# Reshaping a nanobody against a LytTR-type domain

The starting design is a 125-residue nanobody (VHH) that meets its target with two loops, CDR2 and CDR3. The target is an HTH LytTR-type domain-containing protein from Chitinophaga caeni, possibly just one domain of it.

Target sequence: MSSRISYFYRDGNNVFIRLITGDDYILNQSLDAIETRLDNRYFFRVTRYMIANHDAIIAYHPLKHGKLGLTLRPEYREPVYVSKPTARKFKQWFEV

Starting nanobody: QVQLVETGGGLVQAGGSLRLSCAASGRTSGIKAMAWFRQAPGTEREFVALITDDGITIYADSVKGRFVISRDNDKNMAYLQMNSLKSEDTAIYYCGASLLDFLFGFDIDGAFYYWGQGTQVTVSS

Structure prediction before any mutation:
């Protein structure tokens, strides 16, 4: 059974680790702190509240005003967008 | 090369507390993380809590706010303070140790090669 990390996300005062299975674990670090410890080849800060594993991003699609919508595995409870200022760096990272 | 010994288990009423200890010995200098797992009869071993050598903690959702993991790196000890115990916490609790940097995409269950023999925790309702 796979326990691989799909993404880290913040919800309220807690940061969670979500596995590919959909299971959640609670992390005692902010997303900013954990971002500095992650391998940037495999993880990207897709939005202020989420750092996603490359393998967790099934697809992205362009939206109005330069944003990108993400299709994640497992699905997050609400739509996840990459902002316009981040979109070019995201595409370069994801498509390598 | 690393031996782990758990202590502190026992029988406790629901709502009560226990503190588990795990002592590591042998070639302990490479330990990057210590963790607690548990297994109830007829189930697979499940992750409970983990602490890294630099203090990052991870908890299963089922124990959040009730269990606290801590570590004394100088003594190669890990501790699990279990509060507000429920009957579903009844299990054998195993200490595990990993030489791998756990947070960087590795499988949580596959990262722990060293295990103790376990200590029984029984929560009576």
């Amino acid at each position: 059974m796979s326990s691989r990390i799909s993404y880290f996300y913040r919800d309220g005062n807690n940061v969670f680790i979500r596995l590919i299975t959909g299971d959640d674990y609670i992390l005692n670090q902010s997303l900013d702190a954990i971002e500095t410890r992650l391998d940037n080849r495999y993880f990207f800060r897709v939005t202020r509240y989420m750092i996603a594993n490359h393998d967790a991003i099934i697809a992205y699609h362009p939206l109005k005003h330069g944003k990108l919508g993400l299709t994640l595995r497992p699905e997050y409870r609400e739509p996840v967008y990459v902002s316009k200022p981040t979109a070019r760096k995201f595409k370069q990272w994801f498509e390598v | 090369q690393v031996q782990l010994v758990e202590t502190g288990g026992g029988l406790v009423q629901a709502g009560g507390s226990l503190r588990l200890s795990c002592a590591a010995s042998g070639r302990t200098s490479g330990i990057k993380a210590m963790a607690w797992f548990r297994q109830a009869p007829g189930t697979e071993r499940e992750f409970v809590a983990l602490i890294t050598d630099d203090g990052i903690t991870i908890y299963a959702d089922s124990v959040k706010g009730r269990f606290v993991i801590s570590r004394d790196n100088d003594k190669n000890m890990a501790y699990l303070q279990m509060n507000s115990l429920k009957s579903e916490d009844t299990a054998i609790y195993y200490c595990g140790a990993s030489l791998l940097d756990f947070l960087f995409g590795f499988d949580i269950d596959g990262a722990f090669y060293y295990w103790g023999q376990g200590t029984q925790v029984t929560v009576s309702s």

Residues are numbered sequentially along each chain, not by an antibody scheme. All structures are computed, and every verdict on binding comes from a predicted score for the interface, not a measurement.

CDR2 runs alongside a target strand, with Thr57 and Tyr59 making backbone hydrogen bonds to the target's Asn28 and Ile26. The binder's Asp54 forms a salt bridge with the target's Arg37, while its Phe47, Ile58, Ala60 and Ile108 gather around the target's Tyr25. CDR3 also reaches Ser3, Arg37 and Leu38 of the target.

Each variant is compared with the parent sequence, the best design up to that point.

## G105W

What happens when a CDR3 glycine becomes tryptophan? The substitution is predicted to be helpful and enters the parent sequence. Neither residue touches the target steadily, so direct contacts do not explain the gain. An altered loop shape is one possibility.

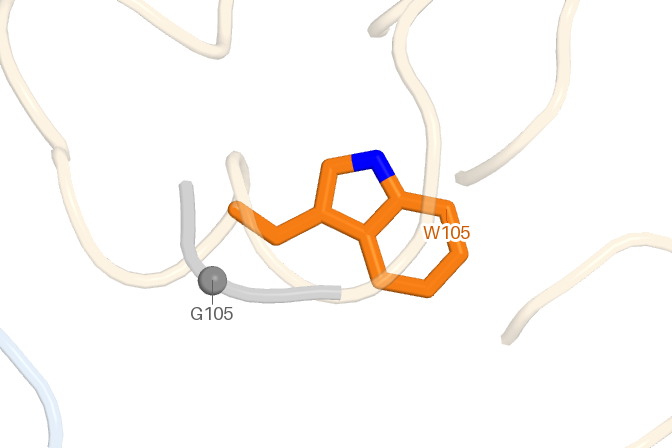
G105W, with the old binder laid onto the new pose and no target residue near enough to draw; close-ups show old side chains in gray, new ones in orange and target residues in blue. Here and below, any dashes link polar atoms that lie close in one sampled model; the description keeps to bonds found in a majority of the models.

## D54K/G55Q

How do lysine and glutamine fare in CDR2? This variant scores below the parent sequence. Gln55 keeps the backbone hydrogen bond to the target's Asn28, but Lys54 only grazes Arg37, and the binder's Ala60 leaves the target's Tyr25. Trading a salt bridge for two neighboring positive charges is the likely cost.

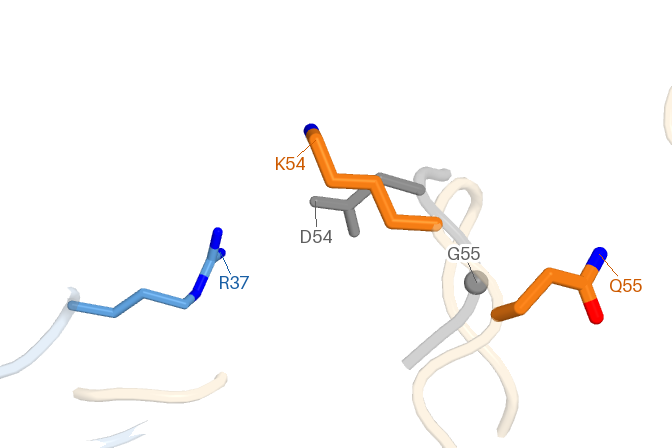
D54K/G55Q beside the target's Arg37.

## G55Q/Y59D

What if Gln55 comes with aspartate at 59? The pair is predicted to be harmless, though no improvement, and is not kept. Both positions retain their backbone bonds, to the target's Asn28 and Ile26. Ala60 again loses its contact, which points to D54K as the previous variant's problem.

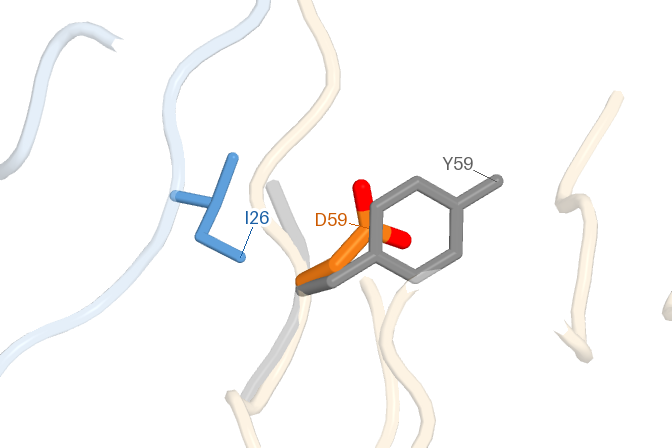
Y59D beside the target's Ile26.

## D54Q/Y59W

How does a neutral residue at 54 do alongside a larger ring at 59? The result is inferior by the score. Trp59 keeps its backbone bond and adds contact with the target's Ile26 and Asn28, while Gln54 offers Arg37 a hydrogen bond in place of the salt bridge. The missing negative charge is a plausible cause, although neither substitution is tested alone.

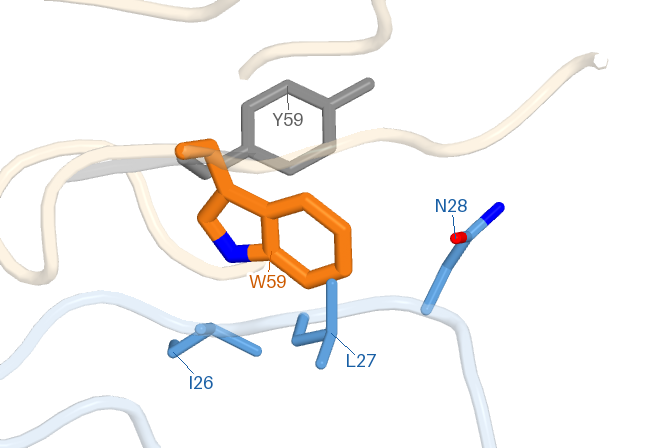
Y59W with the target's Ile26, Leu27 and Asn28.

## I108L/D109F

What do leucine and phenylalanine do in CDR3? They score above the parent sequence, and both are carried forward. Since G105W, Ile108 and Asp109 have had no stable contacts. Now both positions hydrogen-bond to the target's Ser3 and lean against Tyr25, with Leu108 also reaching Ile5 and Leu19. The binder's Leu103 picks up the target's Ile34. Covering these hydrophobic side chains probably helps, but the credit belongs to the pair.

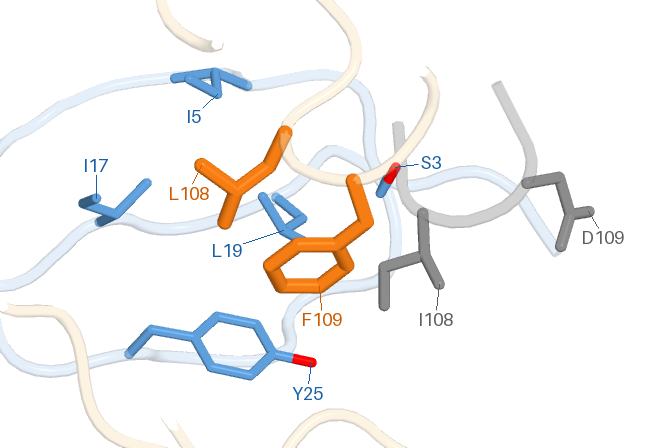
I108L/D109F with the target's Ser3, Ile5, Ile17, Leu19 and Tyr25, the old binder laid onto the new pose.

## T57E/F109D

What follows from an acidic residue in each loop? The combination is predicted to be harmful. Glu57 keeps the backbone bonds to the target's Asn28 but lacks threonine's side-chain hydrogen bond. Asp109 loses hold of the target's Ser3 and Tyr25, and the binder's Phe106 shifts, giving up its backbone bond to Ile5. Either substitution could be responsible.

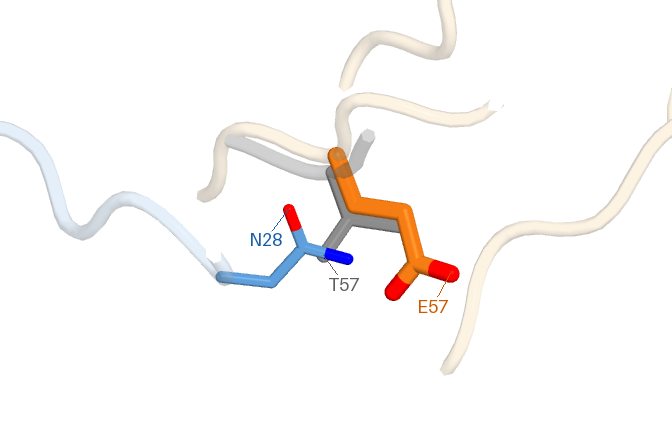
T57E beside the target's Asn28.

## D107N/F109I

What about an amide at 107 and a branched side chain at 109? This variant falls below the parent sequence by the score. Asn107 loses aspartate's hydrogen bond to the target's Ser3. Ile109 loses its Ser3 bond too and only brushes Tyr25, while the binder's Leu108 leaves the target's Ile5. Preserving shape at one position and hydrophobicity at the other is apparently not enough.

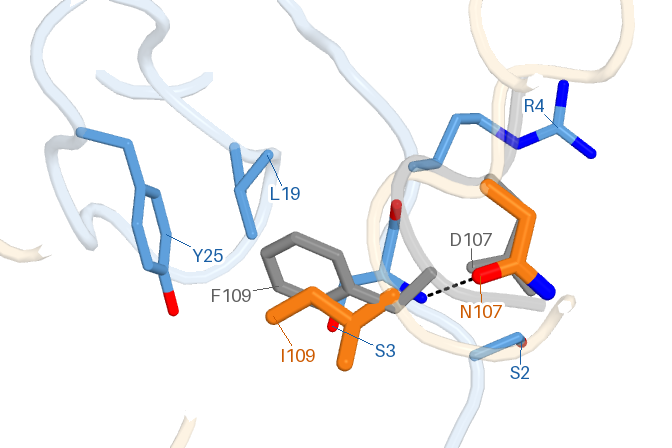
D107N/F109I with the target's Ser2, Ser3, Arg4, Leu19 and Tyr25.

## F106G

What happens when the side chain at 106 is removed? The variant is superior by the score and becomes the parent sequence. Contacts with the target's Arg4, Tyr42 and Phe43 go with the ring, but the backbone bond to Ile5 survives. The binder's Leu103 gains the target's Phe8, and its Gly110 bonds to Ser3, while Ile56 and Leu108 lose Arg37 and Ile5, respectively. Glycine may let the loop settle more comfortably, so a side chain that touches the target is not necessarily an asset.

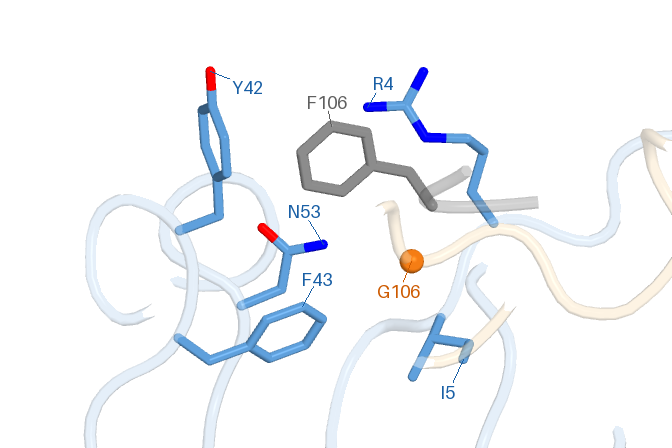
F106G with the target's Arg4, Ile5, Tyr42, Phe43 and Asn53.

## L108I/F109D

How do the starting residues at 108 and 109 perform in this altered loop? They score far below the parent sequence. Both keep their backbone bonds to the target's Ser3, but Ile108 trades Leu19 for Ile5, Asp109 leaves Tyr25, and the binder's Gly110 loses its Ser3 bond. This supports the inference that leucine and phenylalanine together suit the hydrophobic patch.

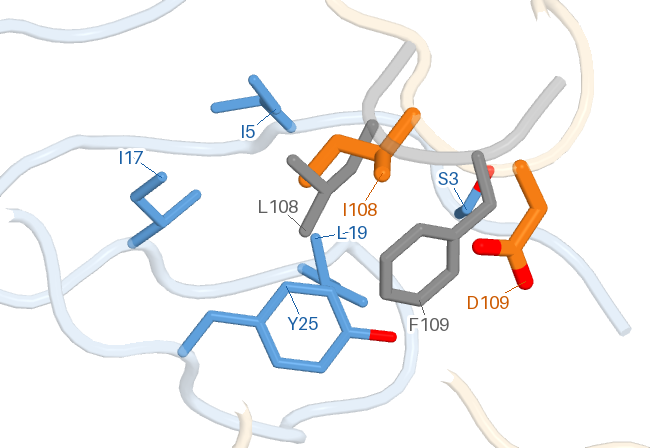
L108I/F109D with the target's Ser3, Ile5, Ile17, Leu19 and Tyr25.

## I56T

What does a hydroxyl group do at CDR2 position 56? It is predicted to be harmful. Thr56 stays against the target's Gln29 and even adds hydrogen bonds to Gln29 and Arg37, so the contacts do not account for the decline. Such bonds may merely replace bonds to water, while some of isoleucine's nonpolar surface is lost.

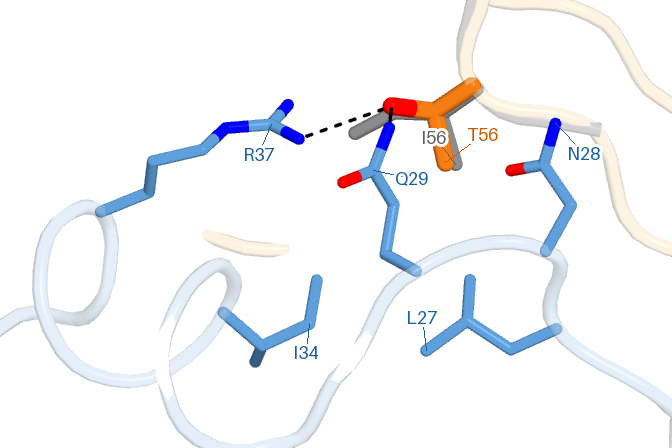
I56T with the target's Leu27, Asn28, Gln29, Ile34 and Arg37.

## I58V/F104L

What comes of shrinking a hydrophobic residue in each loop? The pair scores above the parent sequence, and both substitutions stay. Val58 still meets the target's Ile17 and Tyr25 but no longer Leu27. Phe104 has no steady contact by this stage, and Leu104 only skims the target's Arg37 and Asp39. The binder's Phe102 gains the target's Ile17, perhaps through a better fit, though the two effects cannot be separated.

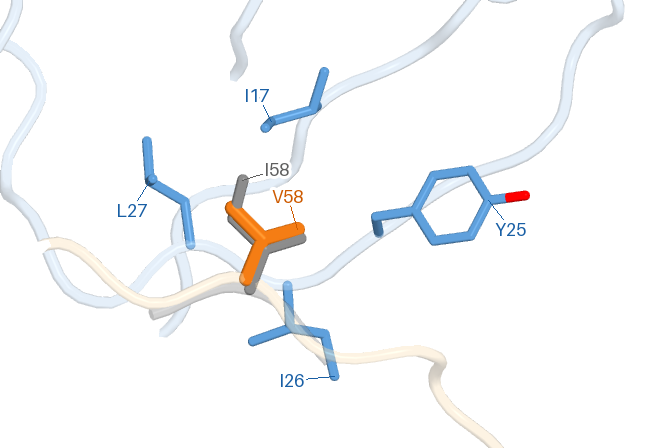
I58V with the target's Ile17, Tyr25, Ile26 and Leu27.

## S98A

What if a serine early in CDR3 becomes alanine? The score is about the same, and the parent sequence stands. Neither residue has a lasting contact with the target.

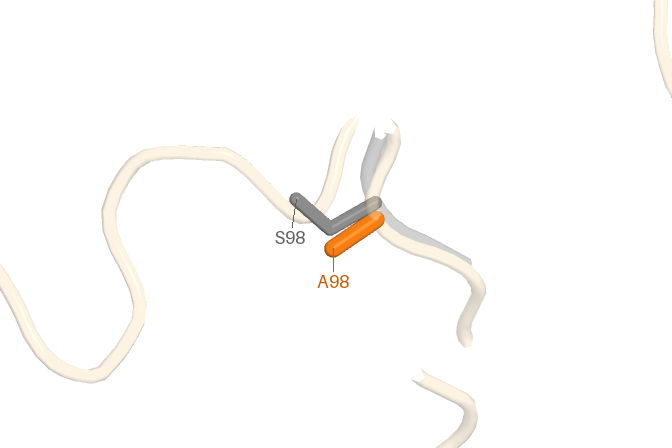
S98A, with no target residue near enough to draw.

## Y59N

How does asparagine compare with tyrosine at 59? It is predicted to be harmless but brings no gain, so tyrosine stays. Like Asp59 earlier, Asn59 keeps the backbone bond to the target's Ile26, suggesting that the ring is dispensable.

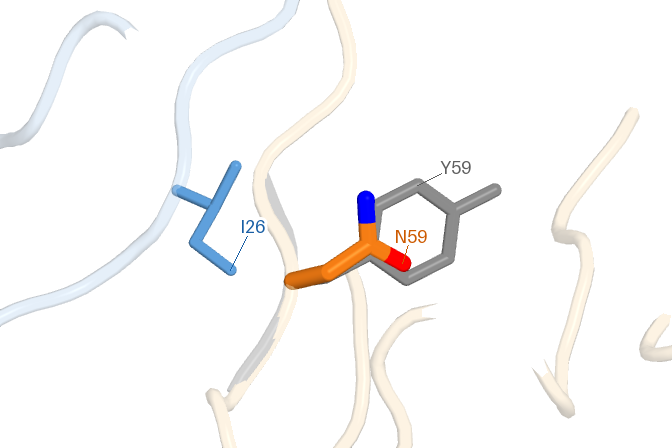
Y59N beside the target's Ile26.

## G55R/I56R

What do two arginines do in CDR2? This variant is far inferior by the score. In the parent sequence, these positions meet the target's Asn28 and Gln29. The variant cannot be placed reliably, so its contacts are unknown. Crowding, or repulsion from the target's nearby Arg37, could be the cause.

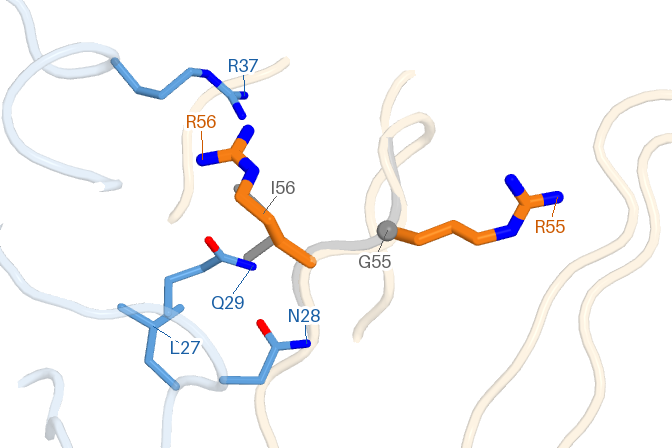
G55R/I56R laid onto the earlier design's pose, with the target's Leu27, Asn28, Gln29 and Arg37.

## F102P/Y113K

How do proline and lysine fare in CDR3? They score about level with the parent sequence and are not adopted. Pro102 loses the target's Ile17 and hardly reaches Ile5, while position 113 has no steady contact either way. The binder's Leu103 leaves the target's Arg37 and Leu38, and Thr57 drops one backbone bond to Asn28. In possible compensation, Ile56 regains the target's Arg37 and Leu108 regains Ile5.

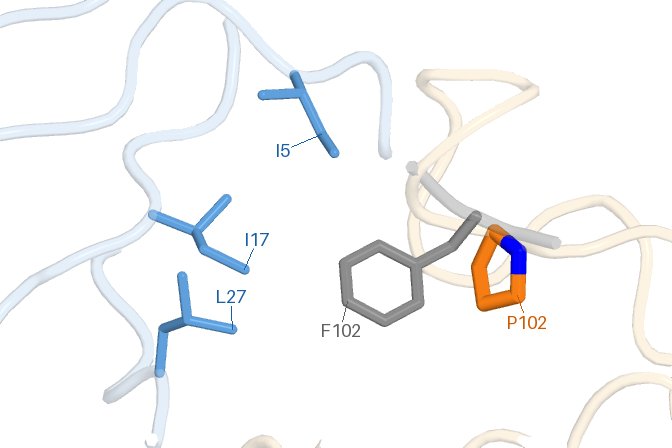
F102P with the target's Ile5, Ile17 and Leu27.

## F102P

And the proline alone? It is predicted to be neutral, leaving the parent sequence unchanged. The same exchange of contacts recurs, except that Thr57 keeps its bond. This implies that proline drives the rearrangement and Y113K matters little.

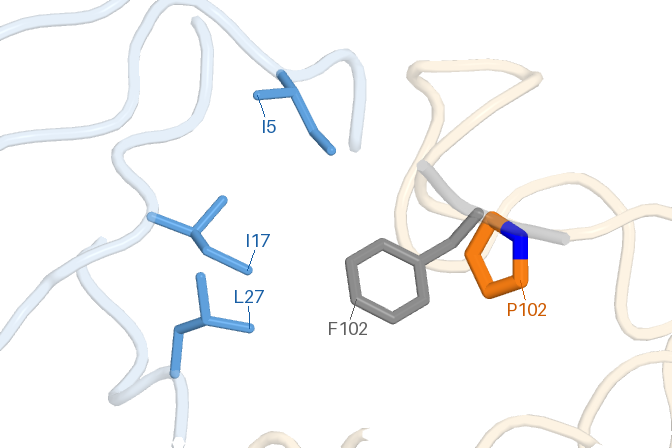
F102P as a single substitution, with the target's Ile5, Ile17 and Leu27.

## What the predictions favor

The best design carries I58V/F104L/G105W/F106G/I108L/D109F. It scores far above the start, and its interface is predicted with confidence.

Final nanobody: QVQLVETGGGLVQAGGSLRLSCAASGRTSGIKAMAWFRQAPGTEREFVALITDDGITVYADSVKGRFVISRDNDKNMAYLQMNSLKSEDTAIYYCGASLLDFLLWGDLFGAFYYWGQGTQVTVSS

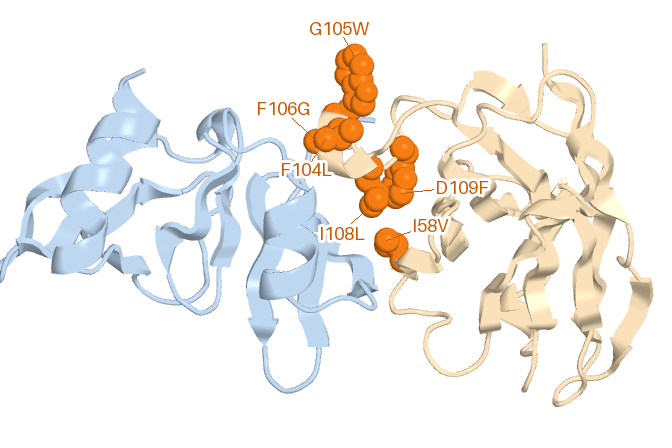
The final complex, with the target in pale blue, the binder in pale orange and side chains that differ from the start as orange spheres.

The predictions favor a binder anchored by backbone hydrogen bonds in two places: positions 55, 57 and 59 against the target's Ile26 and Asn28, and positions 106 and 108–110 against its Ser3 and Ile5. Position 59 tolerates small polar side chains, and 106 prefers glycine to phenylalanine. Thr57 and Asp107 add hydrogen bonds to the target's Asn28 and Ser3 that seem worth keeping.

The target's Ile17, Leu19 and Tyr25 appear to want hydrophobic cover, supplied by the binder's Val58, Leu108 and Phe109 with help from the framework. Leu103 covers the target's Phe8 and Leu38, and the ring at 102 is optional. Tryptophan is favored over glycine at 105 despite making no steady contact. Near the target's Arg37, the predictions favor negative charge, provided by Asp54 and Asp101, with isoleucine at 56.

The choices to avoid are threonine at 56 and, judging only from paired substitutions, loss of the acid at 54, positive charge across 54–56, and aspartate or isoleucine in place of Phe109.